Client: The target is an ABC transporter ATPase from Sphingobacteriaceae, possibly just one domain of it: MNRVWVYQADRFLTDNEVEEINSALVSFVSSWTAHGSALAGRGQVRDKLFLILEVDEKQAGVTGCSIDKSVHFLKGLGQQFGVDFFDRMKVSFRNDAGEISLVSRGKFEELVKSEQIMADTIVFNNLVQNSEQLEKEWEIPFRESWHSKVF

The starting design is this minibinder: NIDRAFEAMLEETEGLDYEQQEGFLGFFASYLEEELKKAAGTDPALARKIERYLRETRRMMRRVARAIANR

The predicted pose of the binder on its target:
Amino acid sequence: MNRVWVYQADRFLTDNEVEEINSALVSFVSSWTAHGSALAGRGQVRDKLFLILEVDEKQAGVTGCSIDKSVHFLKGLGQQFGVDFFDRMKVSFRNDAGEISLVSRGKFEELVKSEQIMADTIVFNNLVQNSEQLEKEWEIPFRESWHSKVF
Amino acid sequence: NIDRAFEAMLEETEGLDYEQQEGFLGFFASYLEEELKKAAGTDPALARKIERYLRETRRMMRRVARAIANR
């Protein structure tokens, strides 16, 4: 069971940006360490919106310093591409066509109140922490998500 | 229900690392700020409750920020 982080961008990335960021992720994880030991890390962009980092902690566990390195890397990408991977204002979900929509918090609330976001609408739990949760609980019905407890 | 939302926030932040807590607490603070705007001038008791939750959420954010800085 790997340690996982999901970072949502504040806008959709272009195909070229995805390619460049995936390449940068390969370089970052190849040098990503904890106390001088190499982390068994992987990184990828999914759906032109989510940057996902993963570490198999069997070899070496992450530390605060290793997490700081990943945060600095993500902020560097943000500056390079004009995108914010630490955005707090946008919420993602799958619309009726199955496409990912990215909307403001206020717009999401409006869609819930108008029943355009319903109990079975798929939302993204970006707070998942491991590979099992990423597989089983990342894309999740609204009714089963923290979103339904807030909105 | 604002009480349920605050309890859910506490539950969801449990076990998160500091960077995840920072992100989620920031999101929740923004949510409370919008709810406060809606309640201000129309439901004073609700507004006072939201202000208390917002103060607590911001206190949690400061603790997380200090923990990150000291790492």
């Amino acid at each position: 069971m790997n340690r996982v982080w999901v970072y949502q961008a504040d806008r959709f990335l272009t195909d070229n940006e995805v390619e460049e960021i995936n390449s940068a992720l390969v370089s970052f994880v190849s040098s990503w360490t904890a106390h001088g030991s190499a982390l068994a890390g992987r990184g990828q962009v999914r759906d032109k919106l989510f940057l996902i980092l993963e570490v198999d902690e069997k070899q070496a566990g992450v530390t605060g310093c290793s997490i700081d390195k990943s945060v600095h890397f993500l902020k560097g990408l943000g500056q390079q591409f004009g995108v914010d991977f630490f955005d707090r204002m946008k919420v993602s979900f799958r619309n009726d066509a199955g496409e990912i929509s990215l909307v403001s918090r206020g717009k999401f609330e409006e869609l819930v109140k108008s029943e355009q976001i319903m109990a079975d609408t798929i939302v993204f739990n970006n707070l998942v922490q491991n590979s099992e949760q990423l597989e089983k609980e990342w894309e999740i019905p609204f009714r089963e998500s923290w979103h339904s407890k807030v909105f | 229900n604002i009480d349920r939302a605050f309890e859910a926030m506490l539950e969801e932040t449990e076990g998160l690392d500091y960077e995840q807590q920072e992100g989620f607490l920031g999101f929740f603070a923004s949510y409370l700020e919008e709810e406060l705007k809606k309640a201000a001038g129309t439901d004073p008791a609700l507004a006072r409750k939201i202000e208390r939750y917002l103060r607590e959420t911001r206190r949690m954010m400061r603790r997380v920020a200090r923990a990150i800085a000291n790492r």

Consultant: Every structure and every effect on binding here comes from computation, not experiment.

Client: The binder's E34, in its second helix, forms a salt bridge with the target's R105. Would E34->D hurt binding?

Consultant: No, it's predicted to help a great deal. D34 keeps the bridge, and the binder's Y31 gains contact with the target's F151. The shorter acid may let the helix sit more snugly. This mutant becomes the baseline.

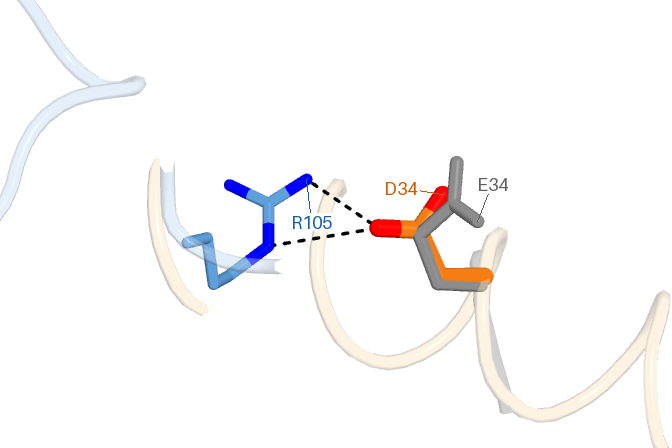
E34->D beside R105, with the old side chain gray, the new one orange and target residues blue. Each close-up shows one of several predicted models, with close polar atoms joined by dashes; the discussion ignores those that don't recur across predictions.

Client: The binder's loop residue L16 rests against the target's L127 and Q129. Is L16->T, with D34->Q at the R105 bridge, an improvement or a regression?

Consultant: A large predicted regression, with no reliable bound structure. Losing either the hydrophobic contact or the charge pair could be responsible.

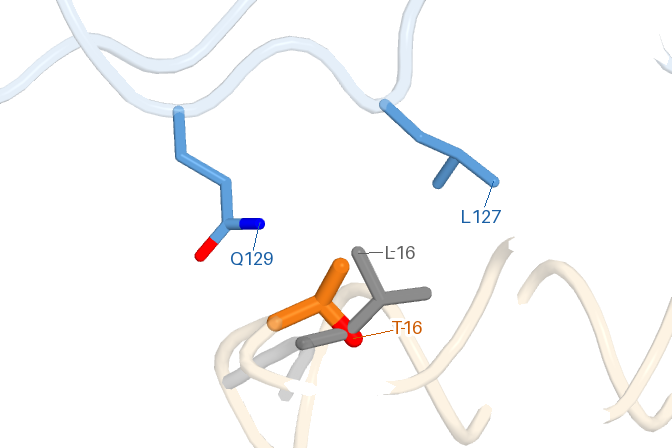
L16->T with the target's L127 and Q129.

Client: In the second helix, E19 touches the target's I67 near the like-charged D68, while F27 nestles among its R88, V91, R105, W146 and F151. Do E19->R and F27->Y improve affinity?

Consultant: No, predicted affinity drops. R19 pairs with the target's D68 but approaches its positive K75, and Y27 loses V91 and F151. The hydroxyl may suit that hydrophobic pocket poorly, though either change could be at fault.

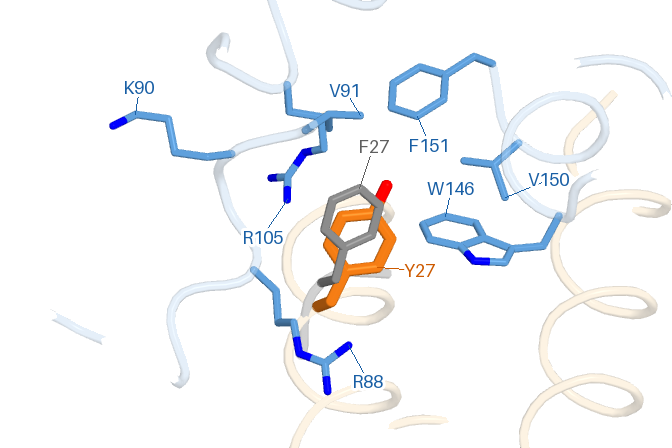
F27->Y among target residues including V91, W146 and F151.

Client: The binder's Y31 lies against the target's V150 and F151 and hydrogen-bonds to the V150 backbone. Does Y31->V make a weaker binder?

Consultant: Yes, weaker in the model. V31 retains only the V150 packing, and the binder's E11 loses its bridge to the target's K149. Valine probably lacks the reach, and has no hydroxyl for the hydrogen bond.

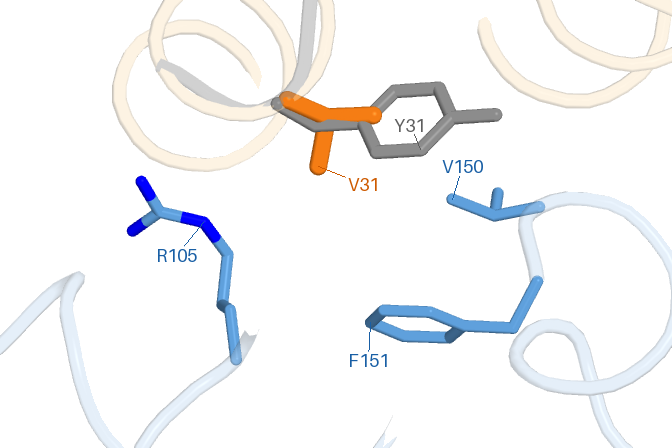
Y31->V with the target's R105, V150 and F151.

Client: The binder's loop residue D17 bridges to the target's R3 and hydrogen-bonds to its W5. E35, in the second helix, sits near the target's like-charged E109. Would D17->V with E35->N hurt?

Consultant: Yes, it's predicted to hurt. The binder shifts, V17 touches the target's I67, and N35 finds no lasting partner. Losing the polar links of D17 may outweigh any relief from repulsion.

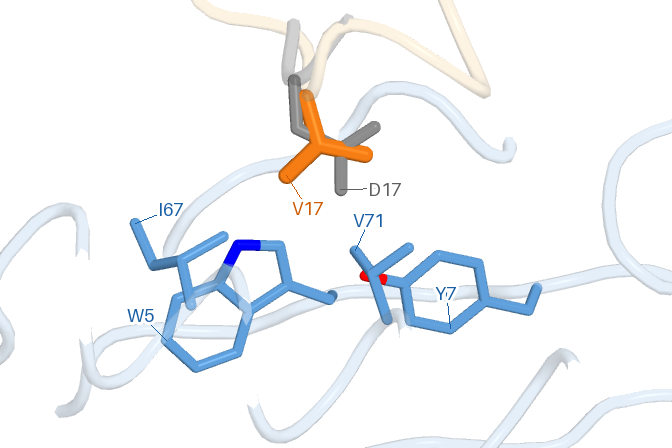
D17->V near the target's W5, I67 and V71, with the old binder overlaid on the new pose.

Client: Take F27 in its pocket and Y31 against the target's V150 and F151. Is F27->D with Y31->W a step forward or back?

Consultant: A long step back, by prediction, and no convincing complex emerges. Burying a charge among hydrophobic residues is probably costly, though the bulkier tryptophan may contribute.

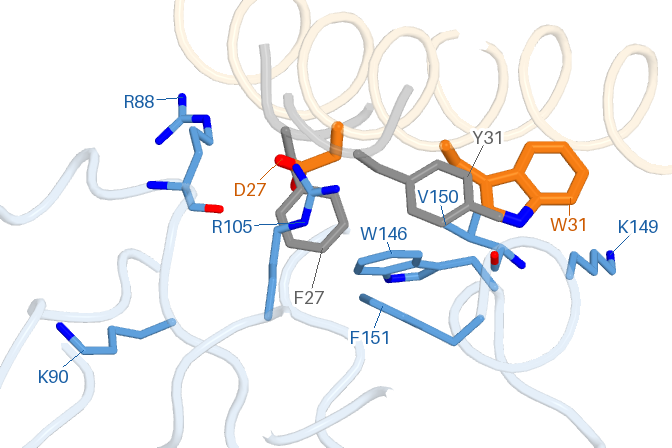
F27->D and Y31->W near target residues including W146, V150 and F151.

Client: Could you tell me whether L16->K, against the target's L127 and Q129, and E35->D, near its E109, raise affinity?

Consultant: No, computed affinity falls. K16 keeps both contacts, and D35 still faces a like charge. Lysine may be a poorer partner for the hydrophobic L127, but the contacts don't settle the cause.

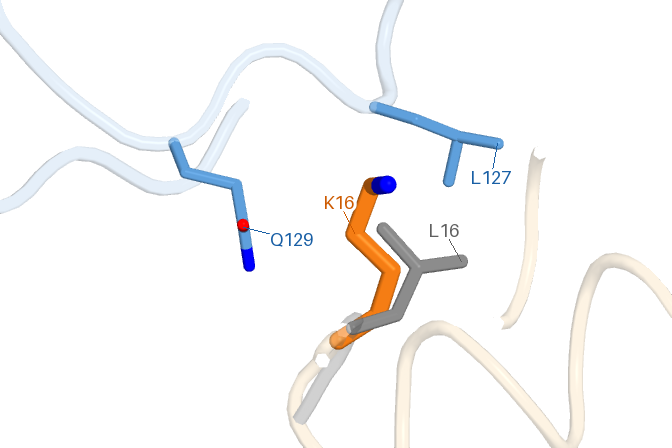
L16->K with the target's L127 and Q129.

Client: G23, in the second helix, only grazes the target's R88. Does G23->H weaken the binder?

Consultant: Not weaker, just equivalent in the prediction. H23 leans on R88, so there seems to be room for a side chain but little reward. The baseline stays.

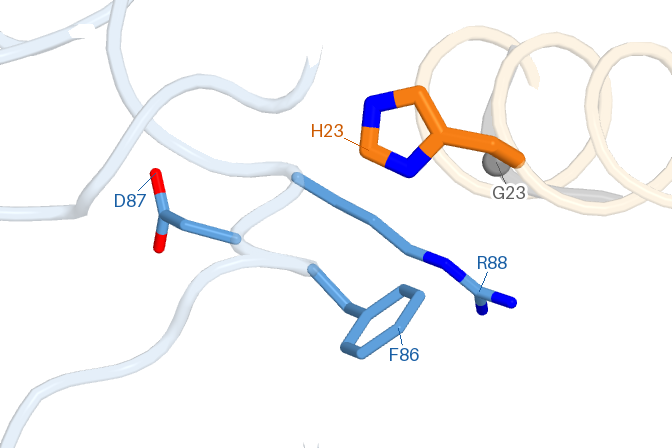
G23->H with the target's F86, D87 and R88.

Client: R4, in the first helix, skims the target's S148 and K149, and E22, in the second, skims its R88. Would R4->T with E22->W hurt?

Consultant: Yes, it's predicted to hurt badly. T4 hardly reaches K149, and W22 has no stable contact. The binder's Y31 loses the target's F151, and its R71 loses a hydrogen bond to the target's G64. The faint contacts at the changed sites don't explain so large a drop.

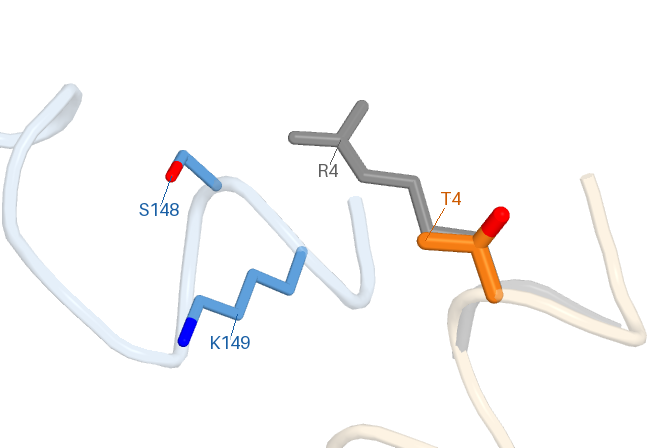
R4->T with the target's S148 and K149.

Client: In the second helix, Q20 hydrogen-bonds to the target's Q129, and F24 covers its L127 and W146. Is Q20->N with F24->M better or worse?

Consultant: Neither; it's predicted to perform on par. N20 bonds to the L127 backbone instead, and M24 keeps both partners, so a flexible hydrophobic side chain can apparently replace the ring. Neither change is kept.

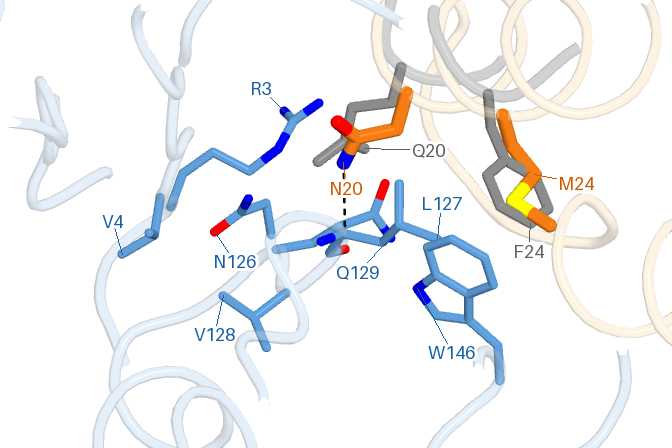
Q20->N and F24->M near target residues including L127, Q129 and W146.

Client: The binder's loop residue G15 hydrogen-bonds through its backbone to the target's Q129. Does G15->R, with R4->H at the light contact with the target's K149, improve affinity?

Consultant: No, predicted affinity drops sharply. R15 keeps the bond and H4 still brushes K149, but the binder's E11, L16 and Y31 lose the target's K149, Q129 and F151, respectively. The loop may need glycine's flexibility, or R4 may matter more than it appears to.

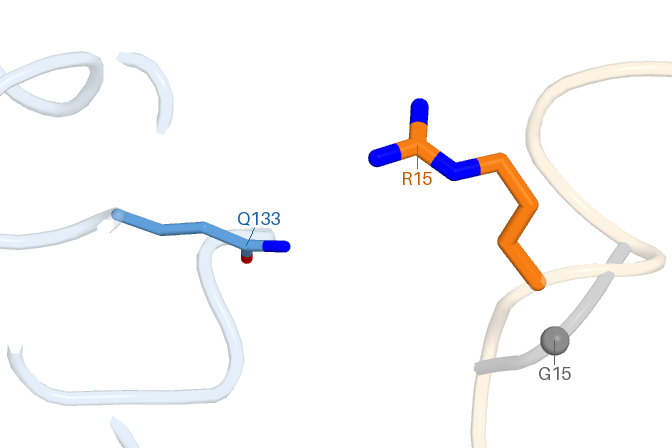
G15->R with the target's Q133.

Client: E12, in the first helix, lies against the target's W146, and E35 faces its E109. I wonder whether E12->R with E35->R makes a weaker binder.

Consultant: Yes, much weaker in the model, with no dependable placement on the target. R12 might be repelled by the target's nearby K149, but the two charge reversals can't be separated.

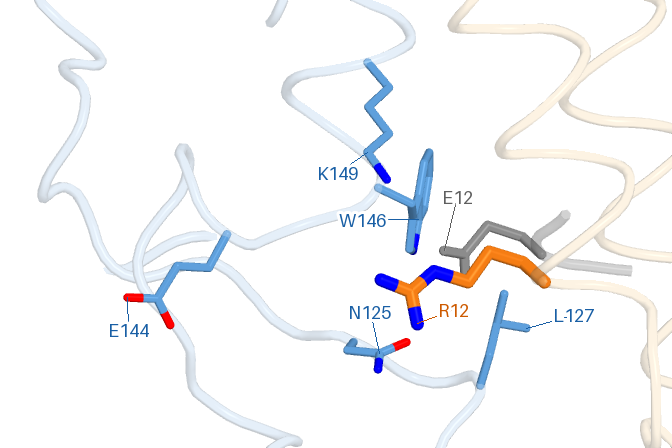
E12->R near target residues including W146 and K149.

Client: The binder's terminal R71 touches the target's G64, hydrogen-bonds to its backbone and bridges to D68. Would R71->H hurt?

Consultant: Yes, it's expected to hurt. H71 still touches G64 but loses both polar links, probably because histidine is shorter and mostly uncharged.

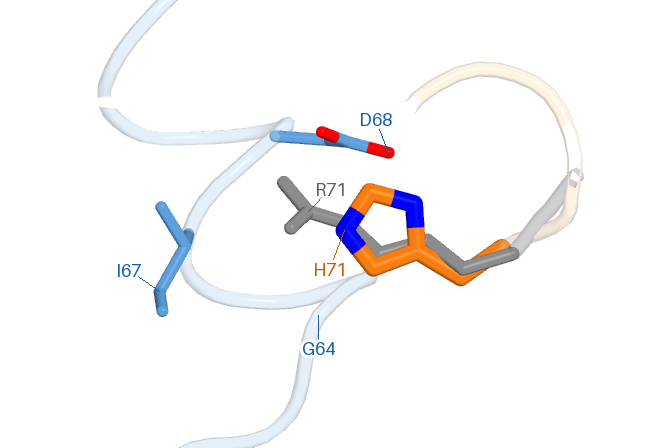
R71->H with the target's G64, I67 and D68.

Client: The binder's E19 and E35 sit near the target's acidic D68 and E109, respectively. Is E19->H with E35->K an improvement or a regression?

Consultant: A predicted improvement. H19 hydrogen-bonds to D68 and touches the target's V71. K35 takes over the E109 bridge from the binder's K38, despite the target's positive K113 nearby. Easing two repulsions plausibly helps, though neither change can claim the credit alone. Both enter the baseline.

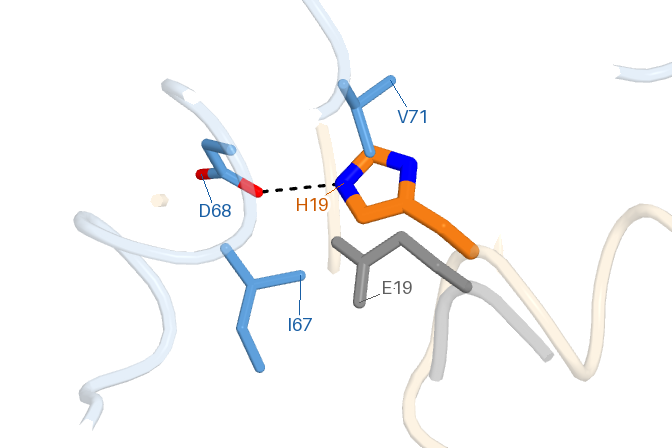
E19->H with the target's I67, D68 and V71.

Client: R4 just brushes the target's K149, and F27 fills the pocket by its V91 and F151. Do R4->K and F27->I improve affinity?

Consultant: No, computed affinity falls steeply. K4 has no steady partner, I27 keeps only the target's R88 and W146, and the binder's Y31 loses its hydrogen bond to the target's V150. Isoleucine probably fills the pocket less well than a flat ring, although R4 has changed too.

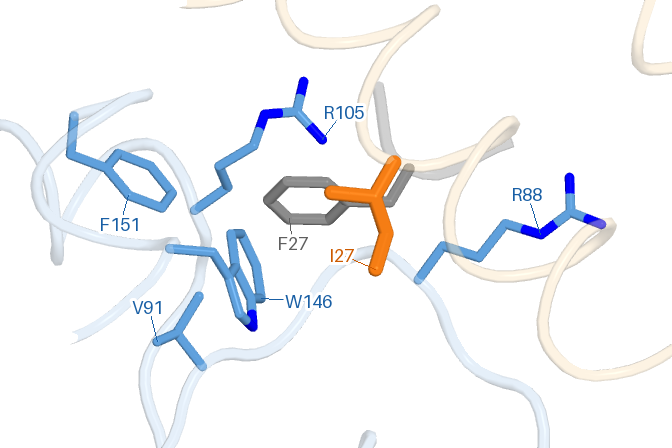
F27->I with the target's R88, V91, R105, W146 and F151.

Client: G23 grazes the target's R88, and S30, on the same helix, hydrogen-bonds to its R105 through backbone and side chain. Does G23->H with S30->G weaken binding?

Consultant: Not weaker; predicted stronger, in fact. H23 now rests on the target's F86 and bonds to its D87 backbone. G30 keeps the backbone bond to R105, and the binder's F28 reaches the target's V150. Glycine may allow a closer fit. G23->H alone made no difference, but that was on an earlier baseline, so the credit is uncertain. Both changes are carried forward.

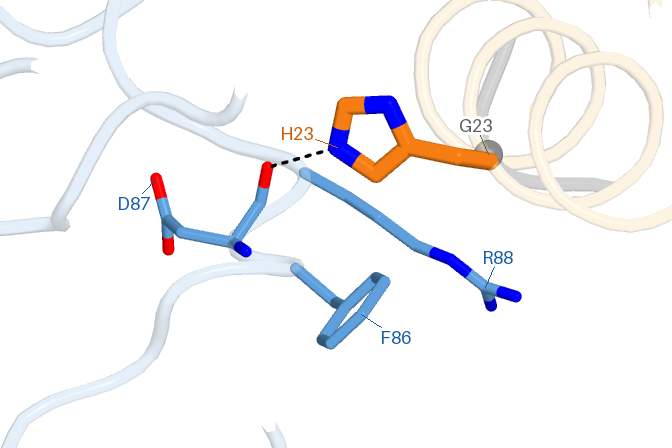
G23->H with the target's F86, D87 and R88.

Client: The binder's K35 bridges to the target's E109, close to its K113. Would K35->Q hurt?

Consultant: No, likely no real effect in the model. Q35 hydrogen-bonds to E109 and avoids repelling K113, which may offset the lost bridge. The baseline keeps K35.

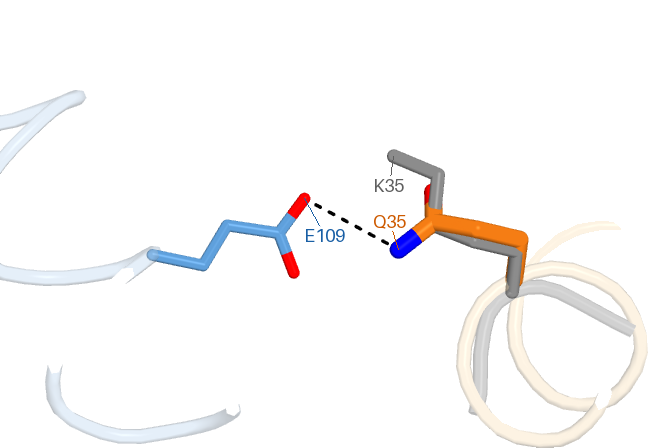
K35->Q with the target's E109.

Client: The binder's H23 contacts the target's F86 and the backbone of its D87. Is H23->N a gain or a loss?

Consultant: Neither; predicted binding is on par. N23 keeps F86 and hydrogen-bonds to the target's R88 instead, apparently an even trade. H23 stays.

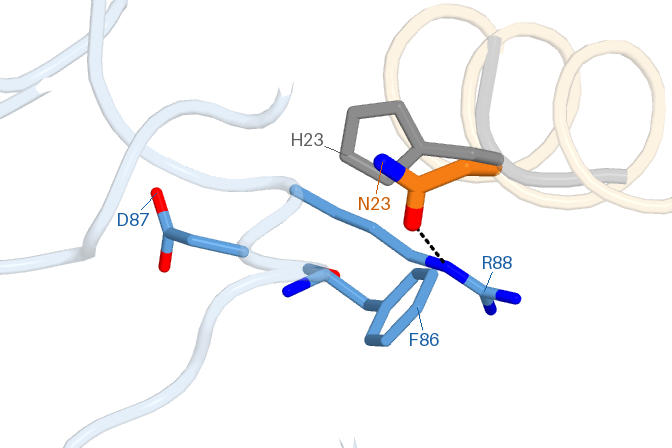
H23->N with the target's F86, D87 and R88.

Client: Which design comes out best?

Consultant: The one carrying E19->H, G23->H, S30->G, E34->D and E35->K, predicted to bind far better than the starting design: NIDRAFEAMLEETEGLDYHQQEHFLGFFAGYLEDKLKKAAGTDPALARKIERYLRETRRMMRRVARAIANR

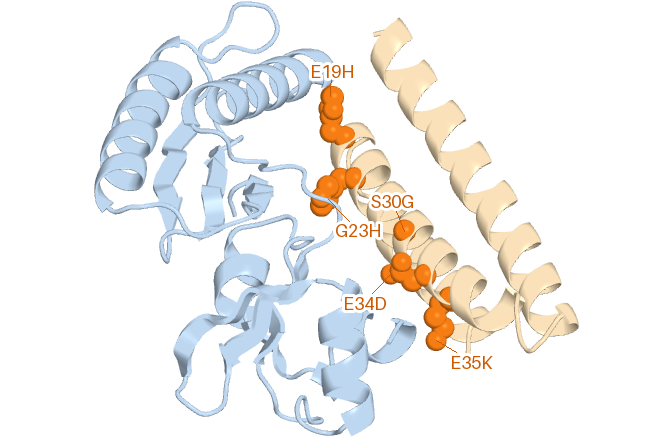
The final complex, with the target pale blue, the binder pale orange and side chains that differ from the start as orange spheres.

Client: What does this target want from a binder?

Consultant: The predictions favor a hydrophobic center on the binder's second helix: phenylalanine at 27 against the target's V91, W146 and F151, tyrosine at 31 reaching its V150 backbone, and phenylalanine or methionine at 24 over its L127 and W146.

Around that center, they favor the short acid D34 for the target's R105 and the long, positive R71 for its G64 and D68. On evidence from paired changes, they also favor histidine at 19 facing the target's D68, and glycine at 30. Binder position 35 takes lysine or glutamine opposite the target's E109, and 23 takes histidine or asparagine beside its F86.

The clearest things to avoid are valine at 31 and histidine at 71. Mutants replacing the binder's R4, E12, G15, L16, D17 or F27 are also predicted to bind worse, but each carries a second change, so those warnings are less certain.